Engineer: The target is coenzyme PQQ synthesis protein D (PqqD) from Desulfocapsa sulfexigens.

Target sequence: MIIKTQVYKLSKDVLRQEIDGETVLLDMKSENYFGLNDVGSHVLEMLQDGSNLDSLVSHLLSIYEIGKQQLEIDITELLQQLLDAGLISPS

Starting minibinder: SLIALFEQLIELKEEIGEEKMNKQMAKLFDMAIRAFFKYEKKEEEEEEEEEERYYNINGKLVKIDELNEEELEKFLKAIIKFLKKYKKNQ

Predicted complex (target, then binder):
Amino acid sequence: MIIKTQVYKLSKDVLRQEIDGETVLLDMKSENYFGLNDVGSHVLEMLQDGSNLDSLVSHLLSIYEIGKQQLEIDITELLQQLLDAGLISPS
Amino acid sequence: SLIALFEQLIELKEEIGEEKMNKQMAKLFDMAIRAFFKYEKKEEEEEEEEEERYYNINGKLVKIDELNEEELEKFLKAIIKFLKKYKKNQ
């Protein structure tokens, strides 16, 4: 369950590499591959140092032409997927 | 191409050598080799299609055994880059 003010941080067991403008995220423990577009890549950059949902949404709205409600939904879904896969954790 | 990337991976493995192989490198090679050969076995069974989205920030979490061609290409490129970094740090 994603909490808007909870800080989440990328797990140390996750390798991240930019390939052709997209991000490949590789979890060595689960052996899962996760490919992200440029917006998702930006979310990962912020999660590396730790961010909450509110900060992610606010920052991305300043960069991308995306509707606020849809962005909140999409980031929440991404964070939930990453949390369920053990790729991020509450910090 | 996938074959060219796999050949690069094998050359890199030979350059590093079994004696210099650390635990993380060995796992990366194992994952890459398994993913490549699993893909080769699937033939025409690649079925995973993503829905089209205008604001597509949601990635698709995929087991390395189930990568399609485009995903496998990016995965191999990423593995090669990681391994080159580890090699330089030795």
């Amino acid at each position: 369950m994603i909490i808007k003010t909870q800080v989440y941080k990328l797990s140390k067991d996750v390798l991240r590499q930019e390939i052709d403008g997209e991000t490949v995220l590789l979890d060595m423990k689960s052996e899962n591959y996760f490919g992200l577009n440029d917006v998702g890549s930006h979310v990962l950059e912020m999660l590396q140092d730790g961010s909450n949902l509110d900060s992610l949404v606010s920052h991305l709205l300043s960069i991308y032409e995306i509707g606020k409600q849809q962005l909140e939904i999409d980031i929440t879904e991404l964070l939930q997927q990453l949390l369920d896969a053990g790729l991020i954790s509450p910090s | 191409s996938l074959i060219a990337l796999f050949e690069q991976l094998i050359e890199l493995k030979e350059e590093i050598g079994e004696e210099k192989m650390n635990k993380q490198m060995a796992k990366l090679f194992d994952m890459a080799i398994r993913a490549f050969f699993k893909y080769e076995k699937k033939e025409e069974e690649e079925e995973e299609e993503e829905e089209e989205r205008y604001y597509n920030i949601n990635g698709k979490l995929v087991k390395i055994d189930e990568l399609n061609e485009e995903e496998l290409e990016k995965f191999l490129k990423a593995i090669i880059k990681f391994l080159k970094k580890y090699k330089k740090n030795q």

Analyst: All structures and binding effects here are computed, not measured.

Engineer: Binder R34 forms a salt bridge with target E31, I57 touches target V39, D74 and I75, and E71 touches target Y33. Is R34Y/I57L/E71D likely to make the binder stickier?

Analyst: No, likely less sticky, so the start remains our reference. L57 trades target I75 for L71, and D71 keeps its contact. Y34 loses the salt bridge, a plausible cause, though no mutation is isolated.

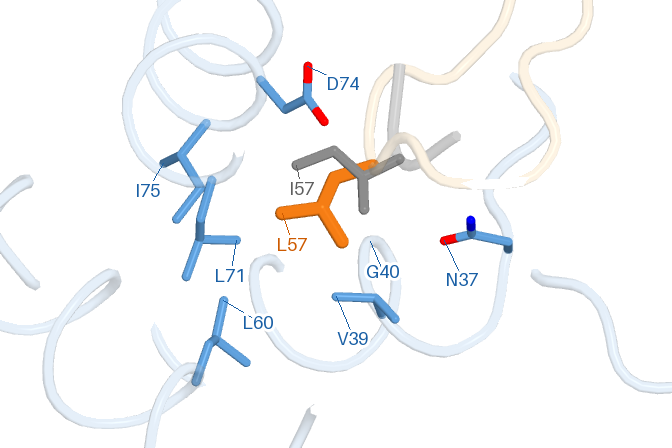
I57L near target V39, L71 and D74, with the old side chain gray, the new one orange and target residues blue. The close-ups each come from a single predicted structure, whose polar contacts are dashed; a bond that most other predictions lack is treated as absent in the text.

Engineer: Binder K81 touches target Q17 and I19 and hydrogen-bonds to E18's backbone, while F82 lies against target L15, R16 and Q17. Could K81Q/F82L weaken the interaction?

Analyst: Unlikely; it should strengthen it, and this becomes the reference. Binder Q81 hydrogen-bonds to target Q17, binder L82 keeps target L15, and binder I79 reaches target L26. The smaller leucine may let this helix settle better.

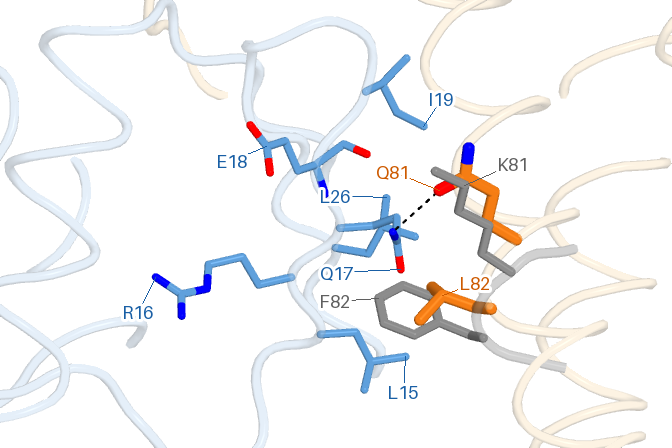
K81Q and F82L beside target L15, Q17 and I19.

Engineer: Binder L61 rests on target N32, F34 and A85, and F75 on target L26 and Y33. Is the L61G/F75V variant a weaker or stronger partner?

Analyst: Stronger, the prediction suggests, so both carry forward. G61 makes little contact, while V75 keeps both partners. Binder Q24 and L28 gain target L15, and Y55 gains target G35, so trimming bulk may bring other positions closer.

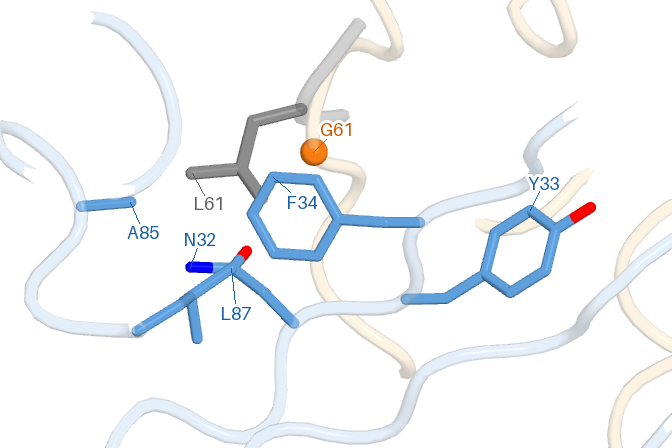
L61G beside target N32, F34 and A85.

Engineer: Binder I57 contacts target V39, D74 and I75, K63 hydrogen-bonds with target S30 and N32, and L67 touches target Y33. I'm worried I57V/K63R/L67W might wreck binding. Should I be?

Analyst: Yes, binding is predicted to worsen, so the reference stays. W67 keeps its partner, V57 retains only target V39, and R63 has no stable contact. The binder shifts, losing the backbone bond from V62 to target Y33, which may loosen the strand pairing.

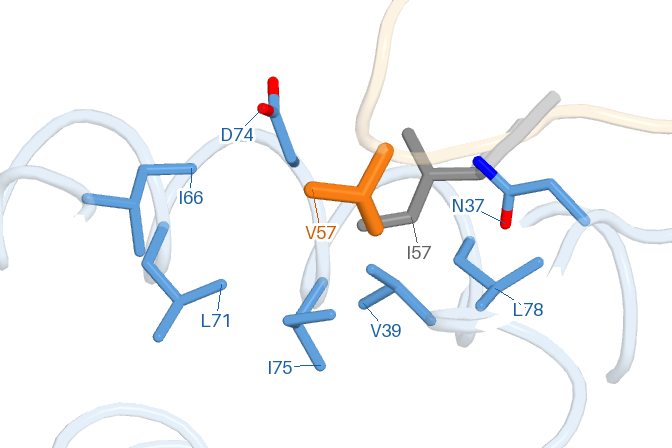
I57V near target V39, D74 and I75.

Engineer: Binder M31 touches target M28 and E31, and R34 pairs with that same glutamate. If we introduce M31Y/R34E, should we expect improvement?

Analyst: No, expect a large decline. Y31 adds target L26, but E34 puts a negative charge beside target E31. Turning attraction into repulsion is the likely problem, although the tyrosine could contribute.

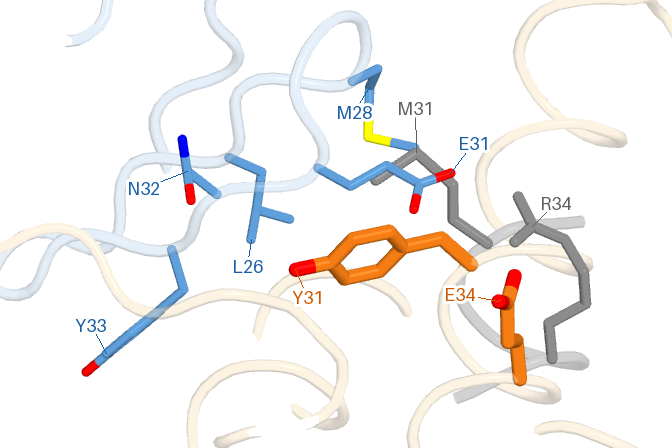
M31Y and R34E near target L26, M28 and E31.

Engineer: Binder I57 sits against target V39, D74 and I75, while G59 and K60 only graze the area around target F34. Does I57P/G59M/K60R sacrifice binding strength?

Analyst: No, predicted strength improves, making this the reference. P57 hardly contacts anything, but M59 nestles among target F34, L36, L78, Q81 and L82. R60 forms a salt bridge with target E22, and binder R60 and N58 pair backbones with target G35 and N37. Both hydrophobic burial and longer strand pairing could help.

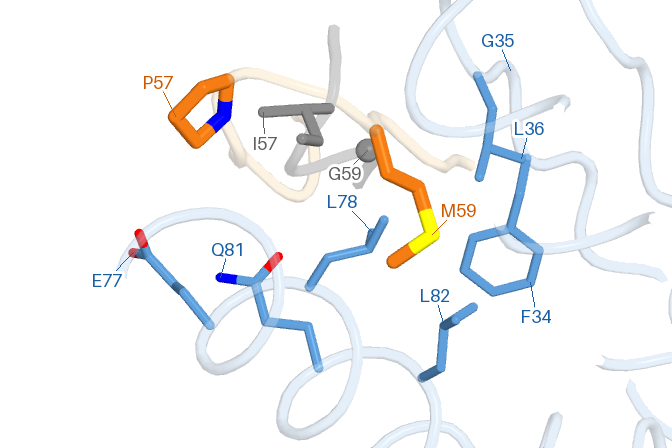
G59M and I57P with target F34, L36, L78 and L82.

Engineer: Binder G61 skims target Y33 and F34, and I64 touches and pairs backbones with target E31. Is G61L/I64L likely to make the binder stickier?

Analyst: No, likely far less sticky. L61 reaches target F34, Q81, L82 and L87, but L64 now pairs with target Y33. That suggests the strand slips out of register, at a cost the new packing cannot repay.

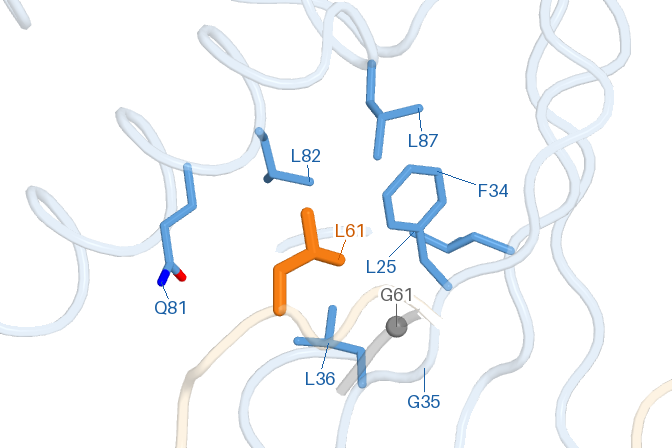
G61L near target F34, Q81 and L87, with the old binder laid onto the new pose.

Engineer: Binder I3 has no lasting target contact, while N58 hydrogen-bonds to target N37 and touches V39. Could I3E/N58I weaken the interaction?

Analyst: Unlikely; it should stay similar, and the reference stands. I58 keeps the backbone bond to target N37 and adds target L78, perhaps offsetting the lost side-chain hydrogen bond. E3 remains uninvolved.

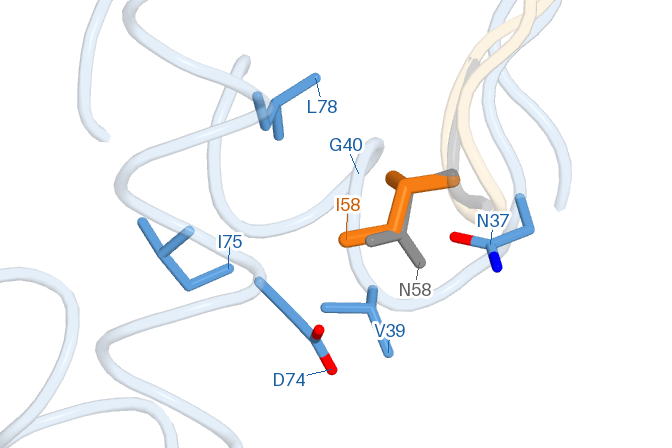
N58I beside target N37, V39 and L78.

Engineer: Binder K77 touches target I19 and forms a salt bridge with D20, and A78 meets target Q17 and V24. Is the K77E/A78V variant a weaker or stronger partner?

Analyst: Much weaker, by prediction. Both new residues touch target I19, but the salt bridge disappears. An acid may suit this acidic target loop poorly, or the branched valine may crowd the helix.

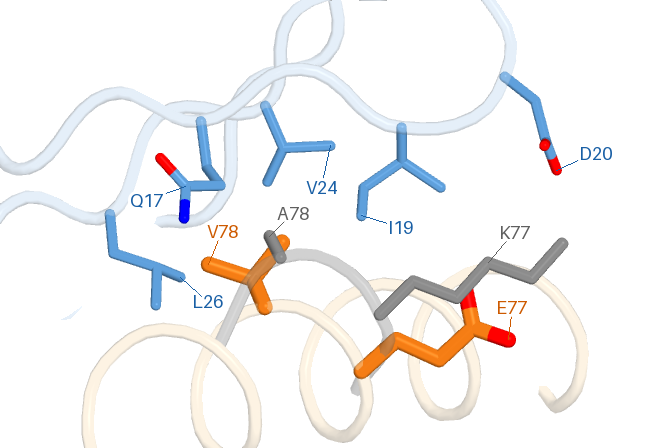
A78V and K77E near target I19, D20 and V24.

Engineer: Binder N58 holds target N37 and V39, while G61 only brushes target Y33 and F34. Should I worry that N58I/G61Q might wreck binding?

Analyst: No, it seems to leave predicted binding alone. I58 keeps the backbone bond and touches target V39, D74 and L78, while Q61 meets target N32 and F34. Losses elsewhere, including binder Y55's bond to target Q81, may cancel those gains.

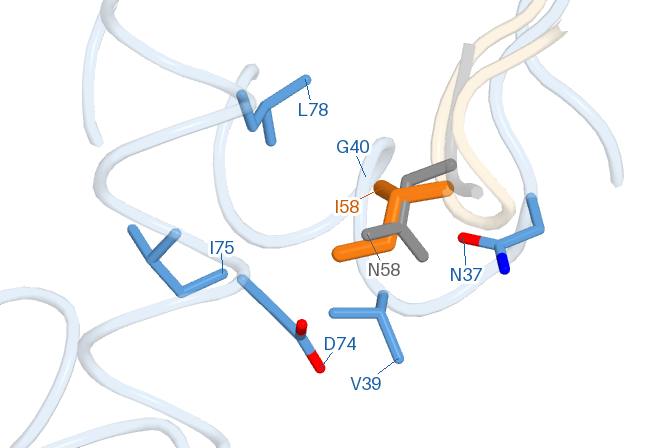
N58I near target V39, D74 and L78.

Engineer: Binder L28 touches target L15 and M28, and V62 and K63 make backbone bonds to target Y33 and N32. With L28A/V62A/K63N, should we expect improvement?

Analyst: No, expect no meaningful change. A28 loses most contact, while N63 hydrogen-bonds to target S30, E31 and N32. A62 preserves the pairing, suggesting its backbone matters more than its side chain.

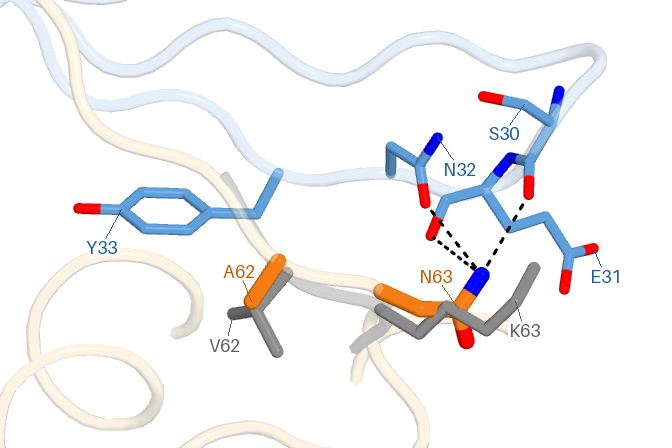
K63N and V62A beside target S30, E31, N32 and Y33.

Engineer: Binder M59 occupies the patch around target F34 and L78, K63 bonds to target N32, and L67 touches target Y33. Does M59Y/K63F/L67F sacrifice binding strength?

Analyst: Yes, a great deal of predicted strength. F67 keeps its partner, F63 loses its bond, and Y59 moves over to target N37, V39 and D74, still touching L78. The aromatic rings may not fit the original strand alignment.

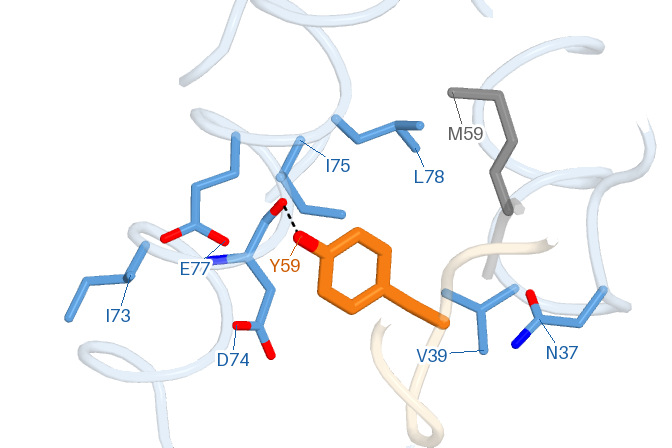
M59Y near target N37, V39 and D74, with the old binder laid onto the new pose.

Engineer: Binder M59 fills that same patch, while G61 scarcely reaches target Y33 and F34. Is M59G/G61L likely to make the binder stickier?

Analyst: No, likely unchanged. G59 gives up most packing, while L61 covers target N32, F34 and A85. Since G61L fares badly with M59 and I64L present, these two positions may have room for only one large hydrophobic side chain, though I64L could explain that decline instead.

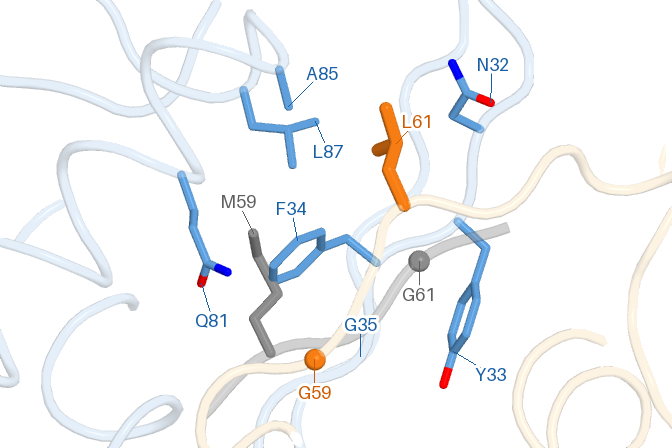
M59G and G61L around target N32, F34 and A85.

Engineer: Binder N58 bonds to target N37, and R60 to target E22 and G35. Could N58D/R60Y weaken the interaction?

Analyst: Unlikely; it should stay similar. D58 retains both bonds to target N37. Y60 keeps the backbone pairing and trades the salt bridge for packing and a hydrogen bond with target Y33, which may compensate.

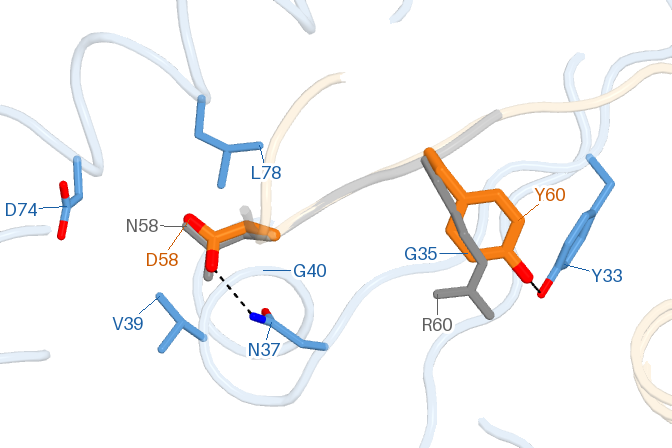
N58D and R60Y beside target Y33, G35 and N37.

Engineer: Binder N56 touches target Q81, G61 grazes target Y33 and F34, and K63 bonds to target N32. Is the N56T/G61E/K63S variant a weaker or stronger partner?

Analyst: Far weaker, it appears from the prediction. T56 and S63 largely disengage, while E61 hydrogen-bonds to target N32 and lies against F34. The lost contacts, or a charge on a hydrophobic surface, could be responsible.

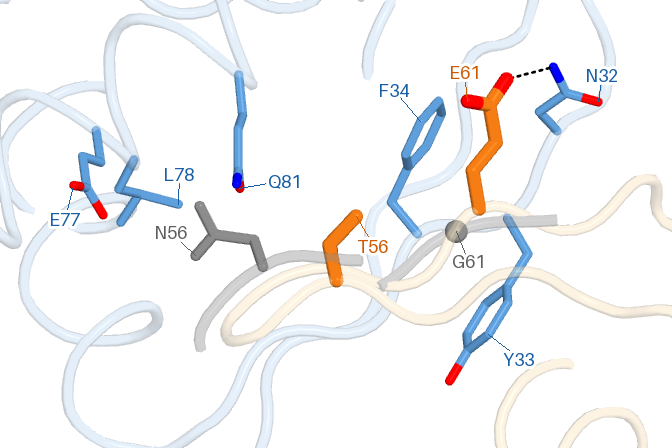
N56T and G61E near target N32, F34 and Q81.

Engineer: Binder I64 pairs backbones with target E31, and K77 contacts target I19 and D20. I'm worried I64M/K77L might wreck binding. Should I be?

Analyst: No, predicted binding is about the same. M64 preserves the pairing, and L77 keeps target I19 without the salt bridge. Losing that bridge alone therefore probably doesn't explain the K77E/A78V decline.

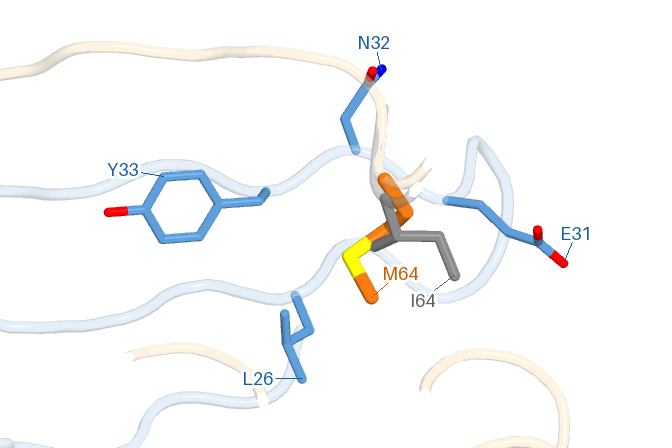
I64M beside target L26, E31 and Y33.

Engineer: Binder Y54 has no stable target contact, I64 pairs with target E31, and I79 touches target L26. If we introduce Y54L/I64D/I79L, should we expect improvement?

Analyst: No, expect a steep decline. L54 stays off the target and L79 keeps its partner, but D64 loses the pairing and touches target Y33. Aspartate may be repelled by target E31, though the other mutations could disturb the binder's own fold.

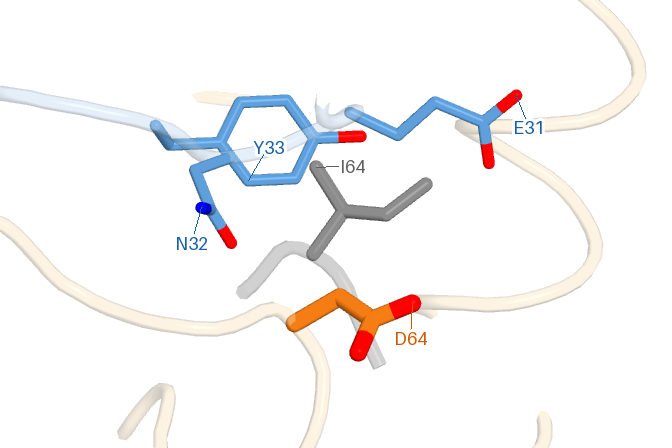
I64D near target E31, N32 and Y33.

Engineer: Which design comes out best overall?

Analyst: The reference carrying I57P, G59M, K60R, L61G, F75V, K81Q and F82L. It is predicted to bind far better than the start, with a confidently modelled interface.

Final sequence: SLIALFEQLIELKEEIGEEKMNKQMAKLFDMAIRAFFKYEKKEEEEEEEEEERYYNPNMRGVKIDELNEEELEKVLKAIIQLLKKYKKNQ

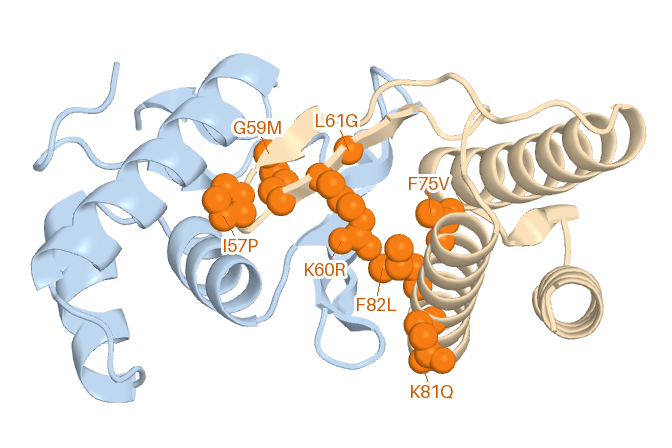
The final complex, with the target pale blue, the binder pale orange and side chains that differ from the start as orange spheres.

Engineer: What does this target want from a binder?

Analyst: The predictions favor backbone pairing from binder positions 58, 60, 62 and 64 to target N37, G35, Y33 and E31, with some freedom in side chains provided the register holds. They also favor one large hydrophobic residue against target F34, either methionine at 59 or leucine at 61, with glycine at the other.

On the binder's helices, they favor modest nonpolar residues at 75, 78, 79 and 82 over target L15, V24, L26 and Y33, glutamine at 81 beside target Q17, and positive K27 and R34 facing target E31.

They disfavor variants with acids at binder 34, 61, 64 or 77, or with bulk that displaces the strand. Because the mutations come in groups, each single-position preference remains an inference.